Mutating a minibinder against an Amycolatopsis DUF6292 protein

The target is a DUF6292 domain-containing protein from Amycolatopsis.

Target sequence: METNFGEAALQGLQRYVRGVNEALGLHGDAFYTQSEPTASAYIALERRLPDRPDRDVALLWTERHGWALTVETHAGEDLVVAGYLTAEPLPAPRVVAEFAHGLLSGERSPRPEPPPSYEGEDDLAHRLAAYPKPAFPRRG

Starting minibinder: GREYLAPNMRRERDEDGREVSVIDVYLERDDERELVLRIIFTEEDIEELARRVEEDPAAGDIPVTGDRVLRIKFIGKDRLAFVYPRDESLQ

All structures and outcomes here come from computation, not from laboratory measurement.

The first variant, N8→K/G76→V, gives a large predicted loss in binding. In the starting binder, N8 sits on the first strand, rests against target L10 and hydrogen bonds to target T33 and S35. Binder G76, on the fifth strand, skims the target loop from T73 to E77. Larger side chains may fit poorly at either site, but the variant cannot be placed reliably on the target, so the cause is uncertain.

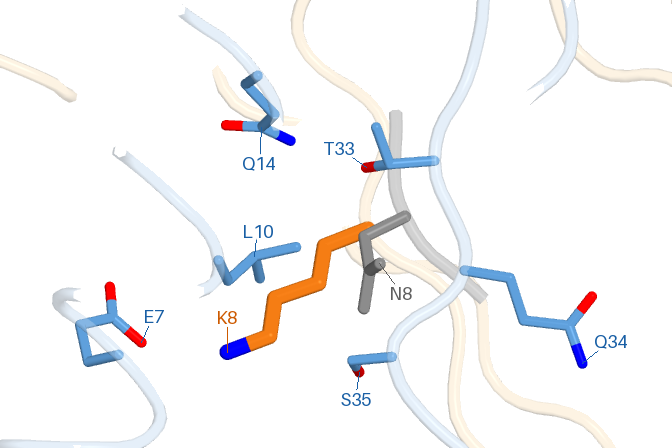
N8→K laid onto the earlier pose, with the old side chain in gray, the new one in orange and target residues including L10, T33 and S35 in blue. Here and below, any dashes link polar atoms that lie close in one sampled model; the text goes by what most predictions agree on, which may be fewer bonds.

With R11→K/R33→H, predicted binding is about unchanged. On the binder's third strand, histidine keeps R33's contact with target Q11 but loses its salt bridge to target E7. On the first strand, K11 meets target P37 where arginine only grazed E36, and binder N8 adds a hydrogen bond to the backbone of target Q34. These changes may offset one another. The starting design remains the current lead.

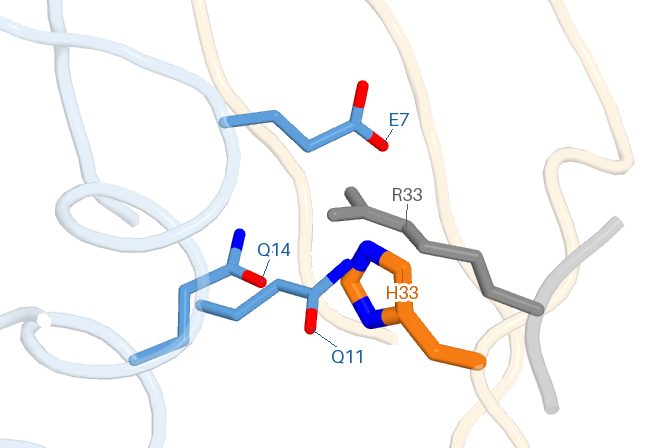
R33→H beside target E7, Q11 and Q14.

R33→Q/Y84→I also leaves predicted binding roughly where it was. Glutamine trades the salt bridge with target E7 for hydrogen bonds to target Q11 and Q14, while isoleucine at loop position 84 lies against target D29 as tyrosine did. Binder D31 loses its salt bridge to target K133. Position 33 apparently does not need a positive charge.

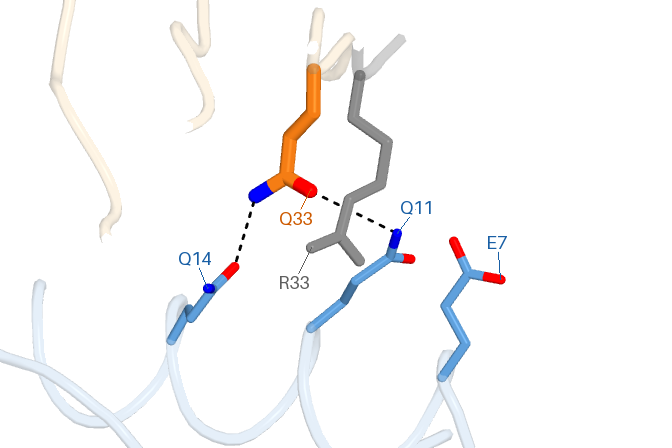
R33→Q with target E7, Q11 and Q14.

Next comes R2→K/N8→L, which makes no clear difference to predicted binding. Loop residue 2 only brushes target H27 with either side chain. Leucine cannot make asparagine's hydrogen bonds to target T33 and S35, but it stays against L10 and reaches Q14 in the target helix, so nonpolar contact may compensate. The bridge from binder D31 to target K133 again disappears.

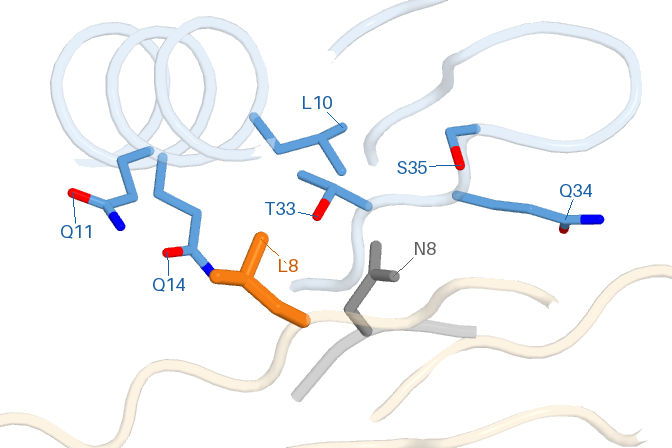
N8→L among target L10, Q14, T33 and S35.

For N8→L/L80→Y, predicted binding holds about level. Leucine again gives up the hydrogen bonds, this time leaning on target Q14. On the sixth strand, L80 hardly reaches target Y32, and the larger tyrosine makes only glancing contact with target T33 and S35. Binder F74 leaves target A75, and binder K77 shifts its backbone bonding from target E77 to D78, without an evident net effect.

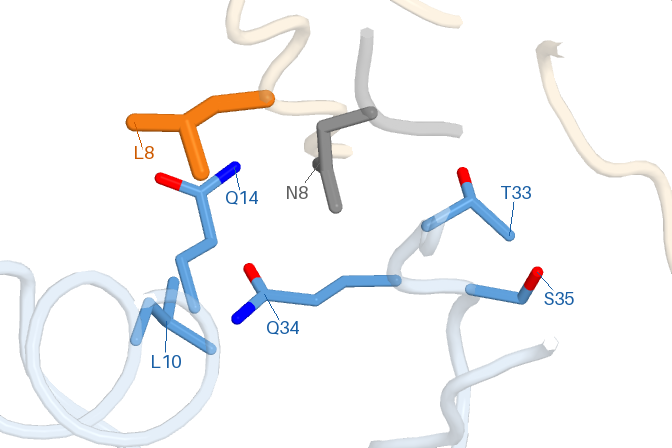
N8→L near target L10, Q14 and T33 through S35.

Predicted binding is reduced by K73→F/R86→P. In the current lead, K73 on the fifth strand forms salt bridges with target D56 and E72, and loop residue R86 pairs with target E46. Both mutations remove a positive charge facing acidic residues, a plausible source of the loss. No dependable model of the complex emerges, and their effects cannot be separated.

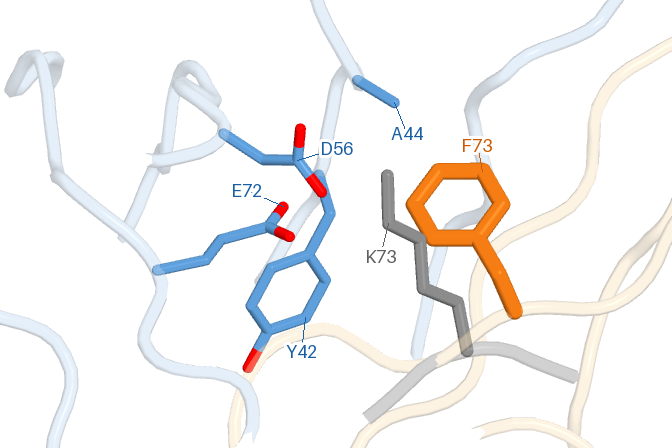
K73→F with target Y42, A44, D56 and E72.

R79→Q/V83→I brings a predicted gain. Both positions lie on the binder's sixth strand. The shorter, neutral glutamine contacts target L79 where arginine contacted target L60, and residue 83 remains at the fringe of target A44. Nearby, binder I75 gains a backbone hydrogen bond with target T73. Removing a charge beside these leucines may help the surfaces settle together, although either mutation could be responsible. This variant becomes the current lead.

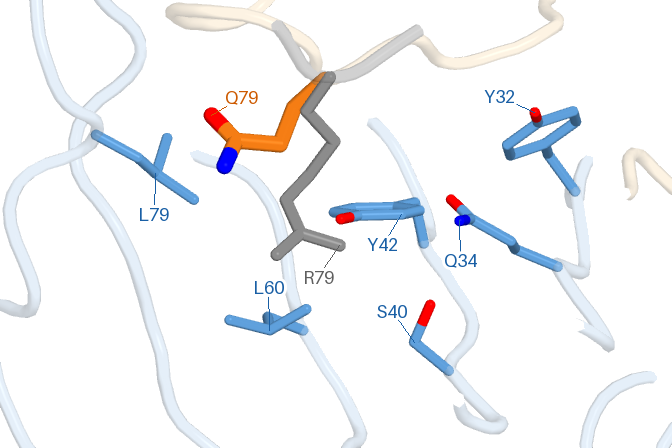
R79→Q among target Y32, Y42, L60 and L79.

Adding G1→I/K73→R makes predicted binding much weaker. G1, at the binder's tip, has no lasting target contact, whereas K73 is the partner of target D56 and E72. Arginine keeps the charge, but its broader end may not suit that site. This is tentative, since the variant's position on the target is unresolved and the new isoleucine may also matter.

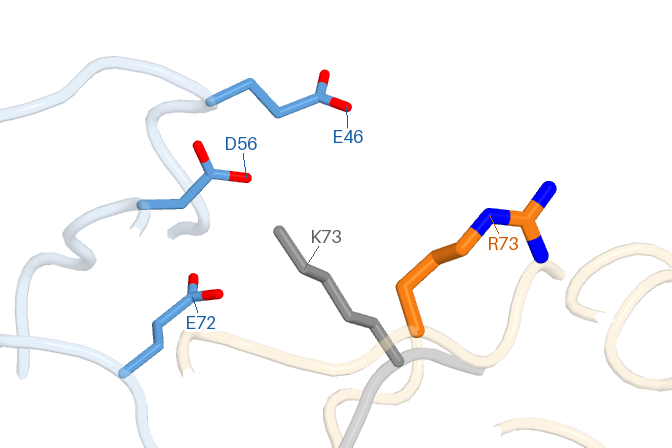
K73→R laid onto the earlier pose, near target E46, D56 and E72.

N8→Q/A81→E produces a large predicted loss. Glutamine lengthens the side chain that hydrogen bonds to target T33 and S35. On the sixth strand, glutamate replaces a small alanine tucked against target Y42. Because position 8 has accepted leucine, a bulky charge against that aromatic ring is a reasonable suspect, but there is no trustworthy bound structure to check it against.

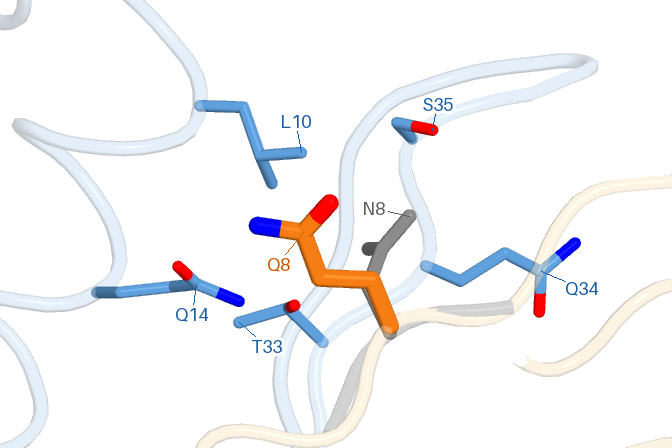
N8→Q laid onto the earlier pose, near target L10, Q14, T33 and S35.

With Y84→E/S89→A, predicted binding is greatly improved. Binder Y84 lay against target D29, while glutamate only skirts D29 and A30. Loop position 89 has no persistent contact before or after. The new contacts appear on the binder's first strand, where Y4 meets target F31, and L5 pairs its backbone with target D29 and rests on A30. An acid is an unlikely partner for aspartate, so the benefit may come from removing the bulky ring and letting the strand close in. Neither mutation is tested alone, and both carry forward in the current lead.

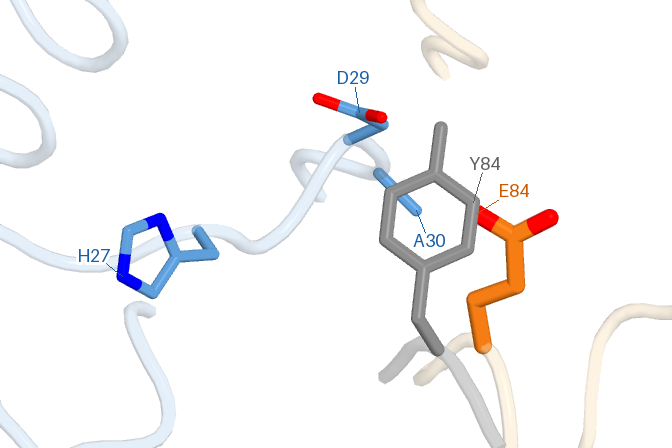
Y84→E beside target H27, D29 and A30.

A6→T/T65→P weakens predicted binding. On the first strand, A6 lightly touches target Q14 and F31, and threonine adds only a faint contact with R18. Binder position 65 makes no stable target contact, though proline could disturb the fourth strand, where it sits. Binder L5 and P7 lose their contacts with target A30 and F31, respectively, and binder R68 loses a hydrogen bond to the backbone of target D29.

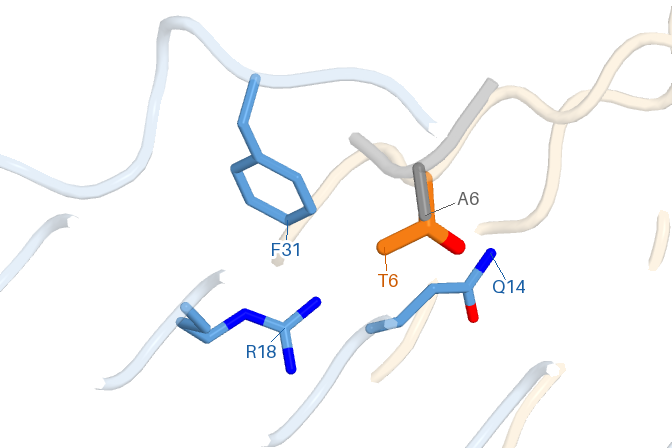
A6→T near target Q14, R18 and F31.

The pair A6→T/I75→L leads to a steep predicted loss. T6 now presses on target Q14. On the binder's fifth strand, I75 nestles among target Y42, E72 and L79 and bonds through its backbone to T73, but leucine retains only Y42 and E72. Binder L5 also leaves target A30, and binder N8 stops bonding to target S35. Isoleucine branches close to the backbone, which favors strand geometry and may suit this site, though T6 could share the blame.

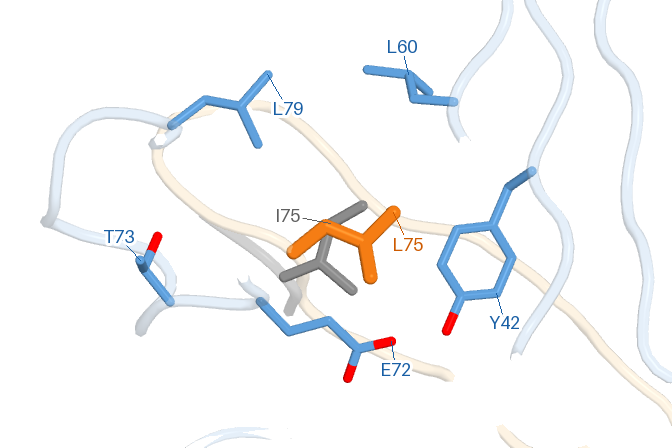
I75→L among target Y42, L60, E72, T73 and L79.

Predicted binding falls sharply with L5→V/K77→G. Binder L5 pairs its backbone with target D29 and F31 and lies on A30, while valine manages only a backbone hydrogen bond to D29. In a binder loop, K77 pairs with the backbone of target H74 and E77, but glycine merely brushes that target loop. The binder shifts, and its P7 and M9 lose contact with target F31 and Q34. Side chains can influence backbone bonding, and glycine's flexibility may be a liability here.

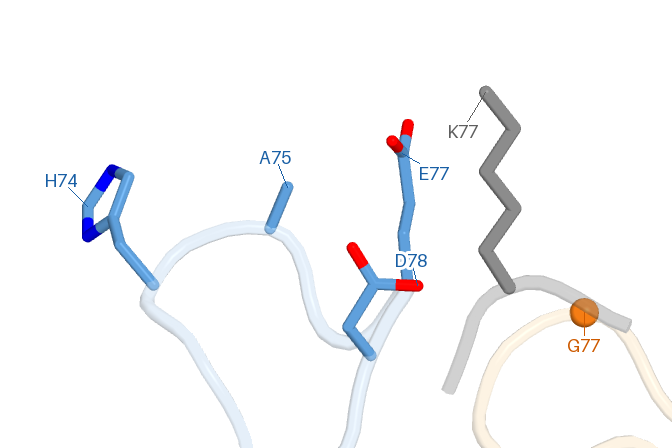
K77→G beside target H74, A75, E77 and D78.

A6→T/I40→T leaves predicted binding far weaker. T6 itself gains contact, lying against target Q14 and F31 and hydrogen bonding to R18. Its neighbors suffer, however: binder Y4 leaves target F31, and L5 loses target A30 and its backbone pairing with D29, though it still bonds to that residue. Binder R68 gains a salt bridge to target D29, but binder E84 brings a like charge close. Position 40, on the third strand, has no regular target contact, so any effect there probably acts through the fold.

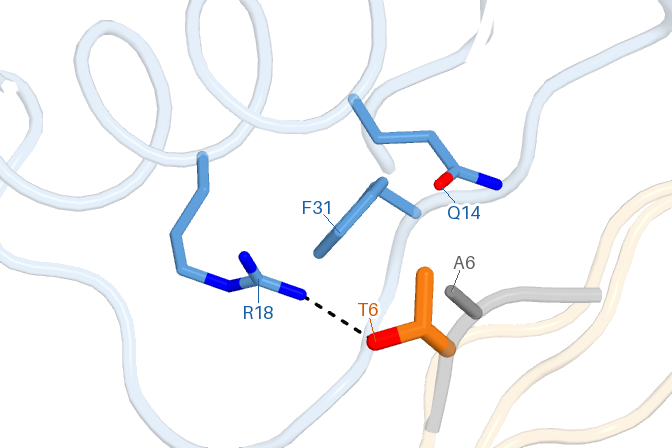
A6→T with target Q14, R18 and F31.

For M9→T/E84→D, the result is a large predicted loss. On the first strand, threonine keeps methionine's backbone pairing with target T33 and S35 and its contact with Y32, but no longer reaches Q34. Binder D84 puts a negative charge close to target D29, and binder Y4 and L5 lose contacts in that region. Repulsion and the shorter side chain at position 9 may together outweigh new bonds from binder R68 to target D29 and from binder Q79 to target Y32.

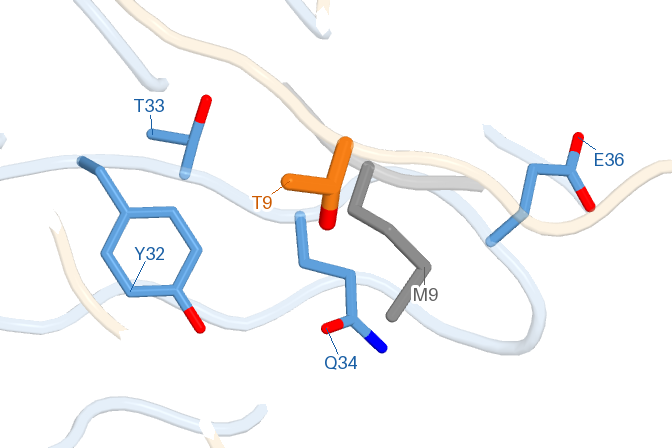
M9→T alongside target Y32, T33, Q34 and E36.

R2→A/K77→T greatly reduces predicted binding. In the current lead, R2 forms a salt bridge with target D29 and a hydrogen bond to the backbone of target H27, neither of which alanine's side chain can make. T77 loses lysine's backbone pairing with target H74 and E77. The binder shifts, and its Y4 and L5 lose contacts along target D29 to F31. Both loops may help hold it in place.

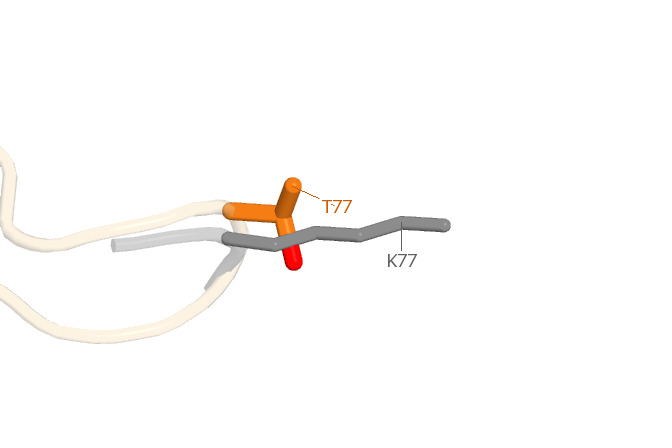
K77→T with the old binder laid onto the new pose and no target residue close enough to draw.

The best design overall is R79→Q/V83→I/Y84→E/S89→A, with much stronger predicted binding than the start and a confidently modelled interface.

Final sequence: GREYLAPNMRRERDEDGREVSVIDVYLERDDERELVLRIIFTEEDIEELARRVEEDPAAGDIPVTGDRVLRIKFIGKDQLAFIEPRDEALQ

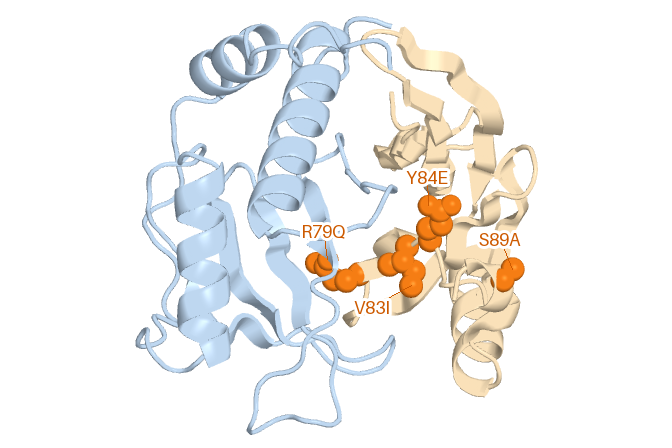
The final complex, with the target in pale blue, the binder in pale orange and side chains that differ from the start as orange spheres.

The predictions favor a binder whose first strand pairs along target D29 to E36 through the backbones of L5, P7, M9 and R11, with Y4, L5, P7 and M9 also supplying aromatic or nonpolar contact. A second patch uses binder I75 and K77 to hold the backbone of the target's T73 to E77 loop, while hydrophobic binder residues 80 to 83, including a small alanine at 81, cover target Y32 and Y42. Complementary charges surround these patches: binder K73 faces target D56 and E72, R2 faces target D29, and E28 faces target R18.

The favored combination also has glutamine at binder position 79 with isoleucine at 83, and glutamate at 84 with alanine at 89. Position 33 tolerates histidine or glutamine, and position 8 tolerates leucine. Since every variant carries paired mutations, the cautions are provisional. The predictions disfavor replacing K73, even with arginine, changing I75 or K77, shortening R2, L5 or M9, and introducing threonine at 6, lysine or glutamine at 8, glutamate at 81 or aspartate at 84.